The site addressed here, on an excisionase-family DNA binding domain from Coriobacteriia, poses a problem of mixed chemistry. Hydrophobic side chains lie among acidic and basic groups and the exposed backbone of glycine-containing loops. A binder has to cover the nonpolar surface while compensating any polar group that it separates from water.

The target sequence: MSSVIEDLAALPRFLTVKETCAFLGVSASTVKRFVKSGDLRQWTPERGHRKITRDSVARLVGVDPACIPNRRKSTE

The starting binder, a nanobody (VHH): QLQLVESGGGLVQAGGSLRLSCTASGSSYRSGWFRQGPGKEREFVAVISSSTGSTYYVDSVKGRFTISRDNAKNTLYLQMNSLKSEDTAVYYCAATLRPYTNFNYWGKGTRVTVSS

The predicted pose of the binder on its target:
Amino acid sequence: MSSVIEDLAALPRFLTVKETCAFLGVSASTVKRFVKSGDLRQWTPERGHRKITRDSVARLVGVDPACIPNRRKSTE
Amino acid sequence: QLQLVESGGGLVQAGGSLRLSCTASGSSYRSGWFRQGPGKEREFVAVISSSTGSTYYVDSVKGRFTISRDNAKNTLYLQMNSLKSEDTAVYYCAATLRPYTNFNYWGKGTRVTVSS
């Protein structure tokens, strides 16, 4: 049995665009529009490809990122 | 302070339609609809950005529900078509005033009951 909060907790803190598309069920162009509008937040590391913050995905679907539990496979 | 008041809920037969309204006391940056069914956690339904009109829907309502906004009236709408019994819930309007912030403003909800 999974809730949205549990599903979010299983995601990395920084998602690829592909991972974001898969979680939200939307196209890459929709993700891009949400980044442009400020409804999703992009983060770009010094090396590597642009990422979407999990916190912004959570906010988009009405979950306070502070409510996402710190889940670790070794403790669960 | 932003005040949000939902209206338009009621009893409707499966296959029917209903339009919810949410009147806000001021403008918002992003607003949306959430719902909580009996014995369930509150779930996301739809969101619209007031700045660009970009929308996003939960899969279970795509093609059936349409979110829209009248910025001049600070009113958010949810047009619900082809209603199913699983759409039965209290529907909440929610908003944020700035990018990259939580939905911090919530209405009290309006009840929608879909009978089969």

All structures and binding outcomes described here come from computation, and none from experiment. At each step a script mutates the parent, meaning the best design so far. Mutated positions always belong to the binder, and numbering runs sequentially along each chain rather than following an antibody scheme.

## Step 1: Positions 47 and 55

Changing V to D at position 47 and T to Q at position 55 is computed to be unfavorable. In the parent, V47 rests against target L60, while T55 only grazes target F34. The variant cannot be placed reliably on the target. A carboxylate beside a leucine is a plausible cause, since it would shed water without gaining a partner, but the two mutations are not tested separately. Neither is kept.

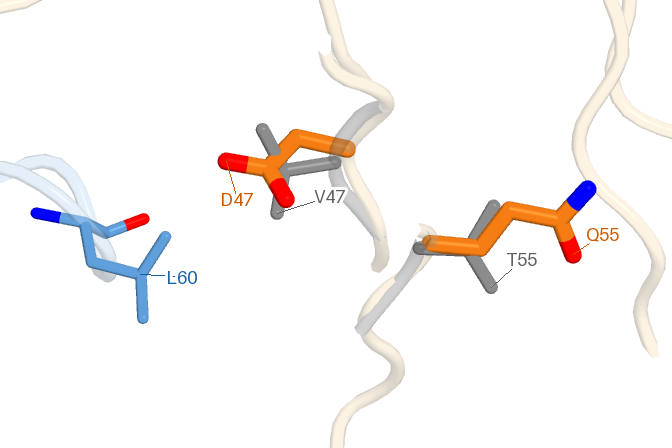
V to D at position 47 and T to Q at position 55, overlaid on the parent's pose near target L60, with old side chains gray, new ones orange and target residues blue. Here and below, any dashes link polar atoms that lie close in one sampled model; only those that persist from model to model count as bonds in the text.

## Step 2: Position 53

The mutation G to Q at position 53 is predicted to be neutral. Neither residue makes a lasting contact with the target, so the added side chain probably stays in solvent. The parent keeps its glycine.

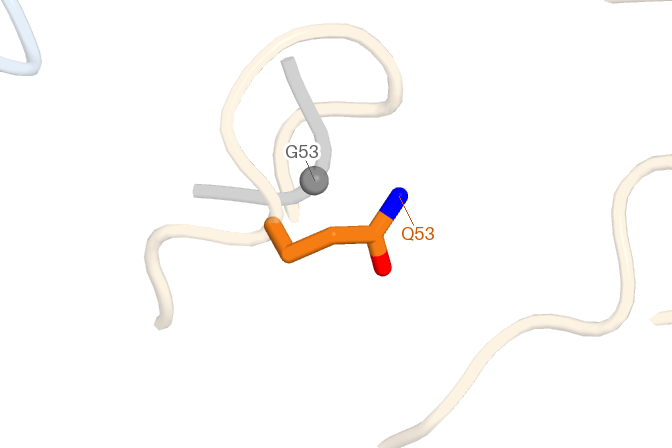
G to Q at position 53, with no target residue near enough to be drawn.

## Step 3: Position 30

With R to T at position 30, the modelled interface deteriorates. R30 forms a salt bridge with target D39, which a short, uncharged threonine cannot reproduce. No dependable pose emerges for the variant, suggesting that the charge pair helps to position the binder. Arginine stays.

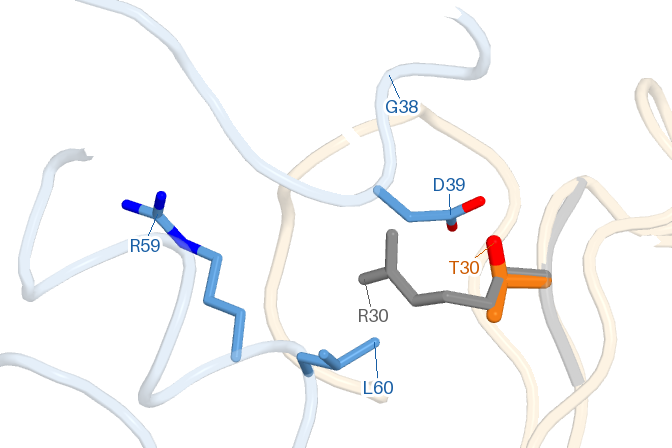
R to T at position 30, laid onto the parent's pose beside target G38, D39, R59 and L60.

## Step 4: Positions 29 and 54

Together, Y to L at position 29 and S to A at position 54 are predicted to be beneficial. Y29 hydrogen-bonds to the backbone of target S37 and lies against target G38, whereas L29 only brushes that stretch. A54 preserves serine's contact with target F34. Elsewhere, binder S49 gains a hydrogen bond to target S37, and the backbone of binder Y100 gains one to that of target G38.

A methyl group may suit the aromatic neighbor better than a hydroxyl does, and removing the tyrosine may let nearby groups settle, but neither mutation can be credited alone. Both enter the new parent.

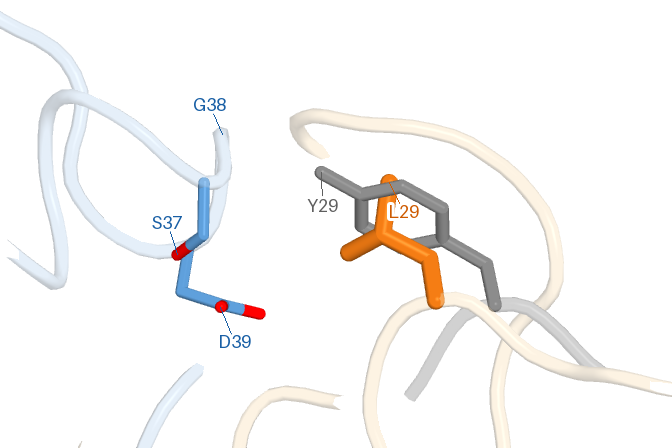
Y to L at position 29, with target S37, G38 and D39.

## Step 5: Positions 54 and 100

The combination of A to E at position 54 and Y to D at position 100 is predicted to be deleterious. In the parent, A54 touches target F34, and Y100 lies against target G38 and R41. The variant has no reliable pose in which to read new contacts. Either carboxylate could be a poor substitute for a packing surface, even with a target arginine nearby. Both mutations are discarded.

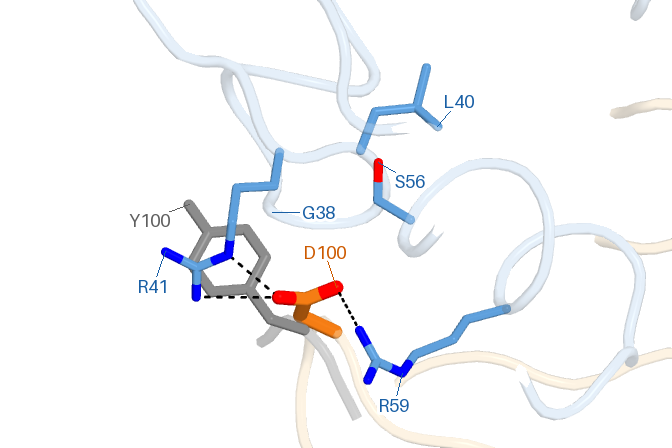
Y to D at position 100, with target G38, L40, R41, S56 and R59.

## Step 6: Position 52

Substituting T to F at position 52 leaves the modelled interface about as good as before. Threonine contacts target R33 and S37; phenylalanine keeps the first and exchanges the second for target K36. Binder Y100 also gains a backbone hydrogen bond to target R59. The changes appear to balance, and threonine is retained.

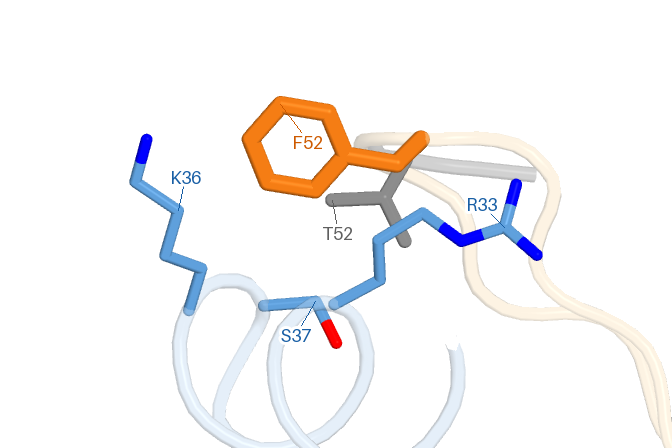
T to F at position 52, with target R33, K36 and S37.

## Step 7: Position 103

The modelled interface improves with F to W at position 103. Phenylalanine sits against target G62, while tryptophan hydrogen-bonds to the backbone of target R59. The indole NH supplies a donor that a phenyl ring lacks, which probably outweighs two losses: the contact of binder F34 with target V61, and the backbone bond between binder Y100 and target G38. W103 is carried forward.

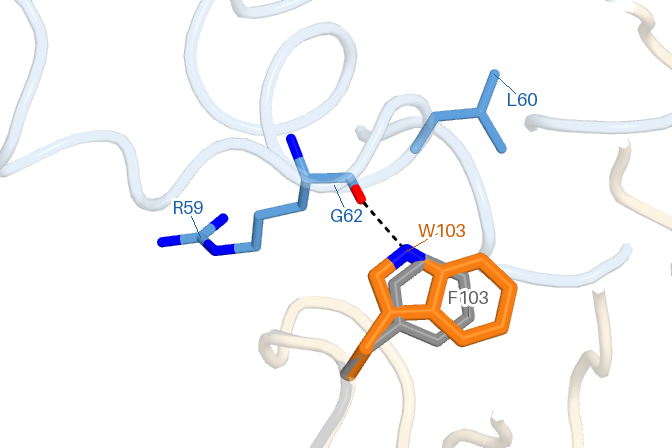
F to W at position 103, with target R59, L60 and G62.

## Step 8: Position 54

The mutation A to G at position 54 is computed to be strongly unfavorable. The alanine fits against target R33 and F34, and without its methyl group the binder finds no well-defined pose. Glycine both removes packing surface and loosens the backbone, and either effect could contribute. Alanine remains.

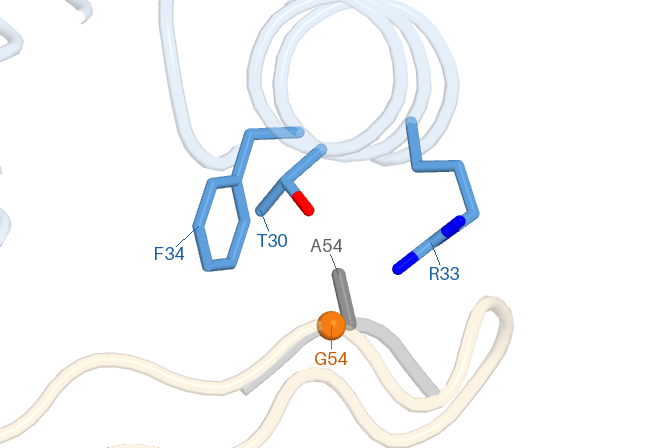
A to G at position 54, with target T30, R33 and F34.

## Step 9: Position 47

On changing V to I at position 47, the modelled interface deteriorates sharply. Both residues contact target L60. Binder Y56 gains a contact with target V26, and binder T52 loses one with target R33. These small shifts do not explain so large an effect, though the extra carbon may crowd a close fit. The parent keeps valine.

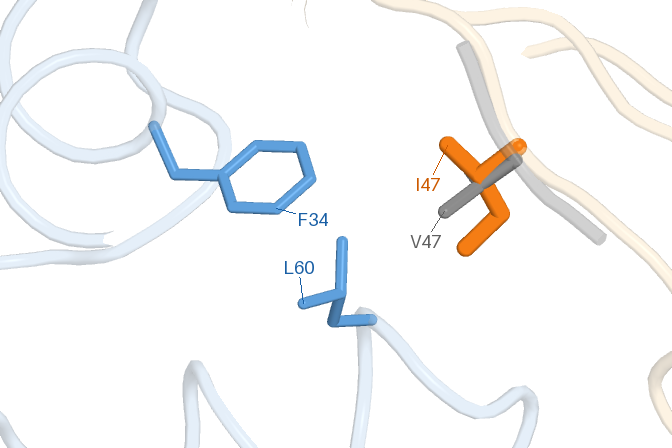
V to I at position 47, with target F34 and L60.

## Step 10: Position 100

Changing Y to F at position 100 is predicted to be deleterious. Either ring lies against target G38 and R41, so the contacts offer no clear explanation. The hydroxyl may suit these polar surroundings, although it makes no identified hydrogen bond to the target. Tyrosine is retained.

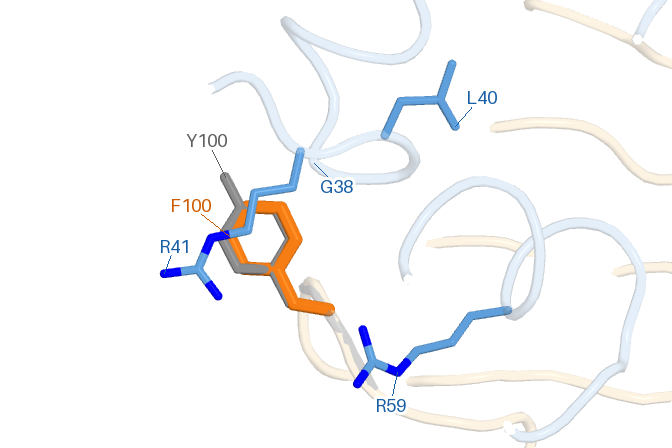
Y to F at position 100, with target G38, L40, R41 and R59.

## Step 11: Position 30

The mutation R to L at position 30 is computed to be highly unfavorable. Arginine both touches target D39 and pairs with its charge, and the leucine variant cannot be positioned with confidence. Since a small polar residue and a hydrophobic one both fall short here, the likely requirement is a positive charge with sufficient reach. R30 stays.

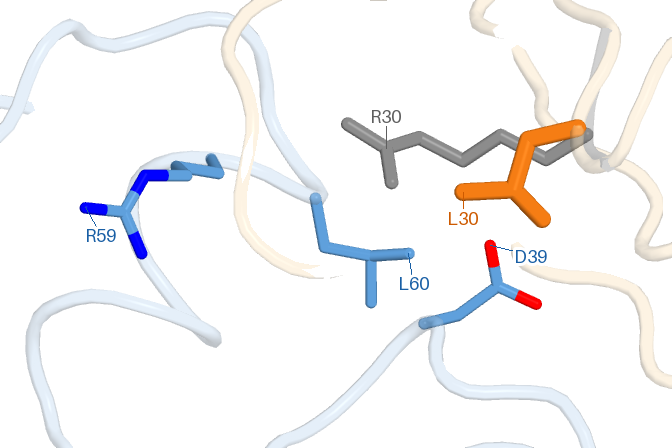
R to L at position 30, superimposed on the parent's pose beside target D39, R59 and L60.

## Step 12: Position 101

The modelled interface deteriorates with T to S at position 101. Each residue makes only glancing contact with target R59. The variant even adds a contact between binder V47 and target F34, along with backbone hydrogen bonds from binder Y100 to target G38 and R59, so the contacts do not account for the result. Threonine's branched side chain may help shape the loop, and it is kept.

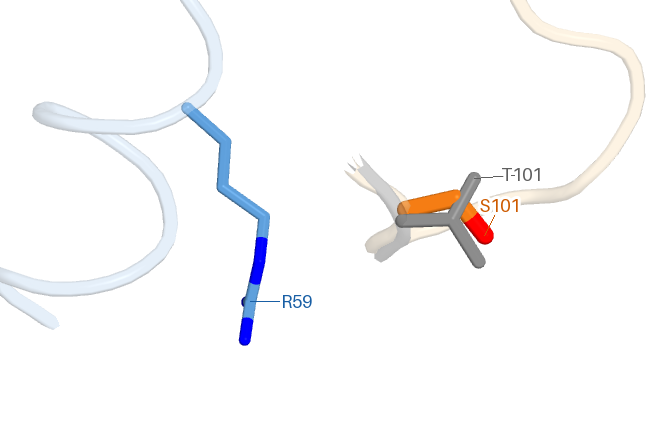
T to S at position 101, with target R59.

## Step 13: Positions 101 and 102

Pairing T to S at position 101 with N to D at position 102 is computed to be unfavorable. S101 again skims target R59, and binder Y100 regains its backbone bond to target G38. N102 touches target R59 and D64, whereas D102 forms a salt bridge with that arginine. Repulsion from target D64 could offset the new bridge, but the serine is unfavorable by itself, leaving the aspartate's own effect uncertain. The parent is unchanged.

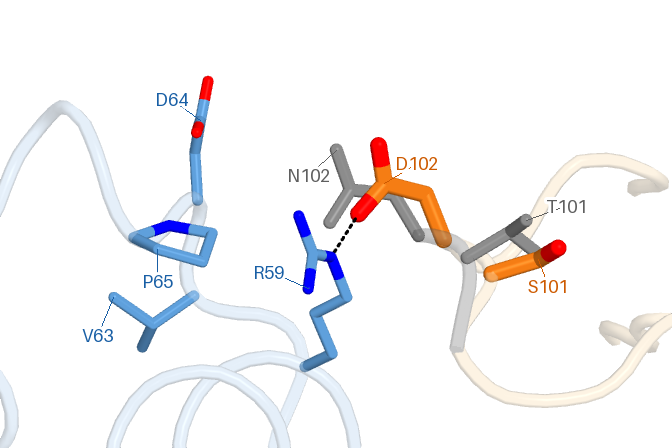
N to D at position 102 and T to S at position 101, with target R59, V63, D64 and P65.

## Step 14: Position 100

Changing Y to Q at position 100 is predicted to be severely deleterious. Glutamine still touches target R41, but replaces tyrosine's packing against target G38 with a hydrogen bond to its backbone. Because phenylalanine costs less at this position, the broad aromatic face seems to provide something that a flexible amide cannot. Y100 remains.

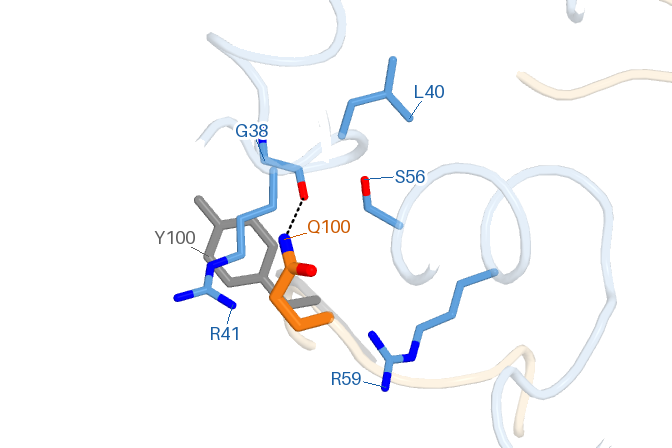
Y to Q at position 100, with target G38, L40, R41, S56 and R59.

## Step 15: Position 56

With Y to M at position 56, the modelled interface improves greatly. Tyrosine contacts target L24, F34 and V61, while methionine reaches target L24, V26, F34 and L60. Binder F34 recovers its contact with target V61, binder V47 now meets target F34, and the backbone bond from binder Y100 to target G38 returns.

A flexible, nonpolar thioether probably conforms to this hydrophobic patch better than a rigid phenol, allowing its neighbors to close in as well. This variant becomes the parent.

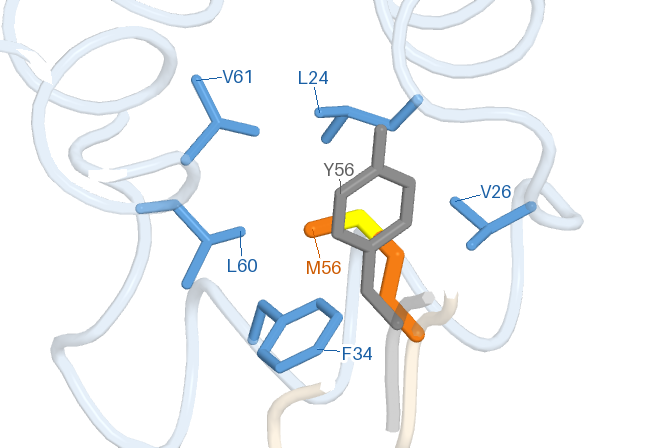
Y to M at position 56, with target L24, V26, F34, L60 and V61.

## Step 16: Position 28

The mutation S to T at position 28 is predicted to be neutral. Neither residue engages the target steadily. Binder T52 loses a backbone hydrogen bond to target R33, binder A54 loses contact with the same arginine, and binder N102 loses a hydrogen bond to target D64, all with little net effect. Serine is kept.

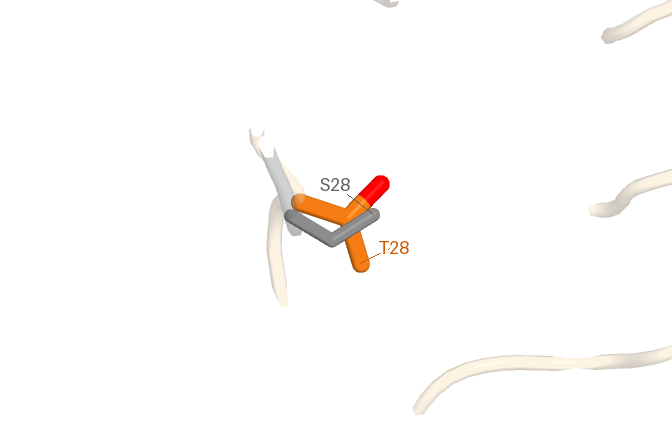
S to T at position 28, with no target residue within drawing distance.

## The resulting design

The best design is the one from step 15. It carries Y to L at position 29, S to A at position 54, Y to M at position 56 and F to W at position 103. Its interface is predicted with confidence and is computed to be far more favorable than the starting one.

Its sequence: QLQLVESGGGLVQAGGSLRLSCTASGSSLRSGWFRQGPGKEREFVAVISSSTGATMYVDSVKGRFTISRDNAKNTLYLQMNSLKSEDTAVYYCAATLRPYTNWNYWGKGTRVTVSS

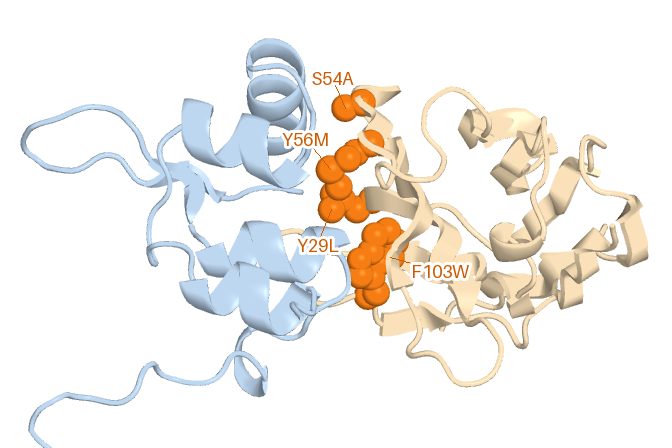
The final complex, with the target pale blue, the binder pale orange and the side chains that differ from the start as orange spheres.

## What the target asks of a binder

The predictions favor closely fitted nonpolar side chains over the patch formed by target L24, V26, F34, L60 and V61. The binder covers it with flexible M56, compact V47 and small A54, supported by its own F34 and F44. Size appears to matter down to a single carbon at positions 47 and 54.

Around that patch, they favor specific polar partners. Binder R30 pairs with target D39, and binder S49 hydrogen-bonds to target S37 and D39. Aromatic residues bearing a polar group are preferred at two positions: tyrosine at 100, against target G38 and R41, and tryptophan at 103, which in the final model bonds to the backbone of target R59 and L60.

The predictions argue against uncharged replacements at 30, isoleucine at 47, glycine at 54, serine at 101, and loss of the hydroxyl or especially the ring at 100. Every variant that introduces an acidic residue is also computed to be unfavorable, though each carries two mutations, so charge is not isolated as the cause.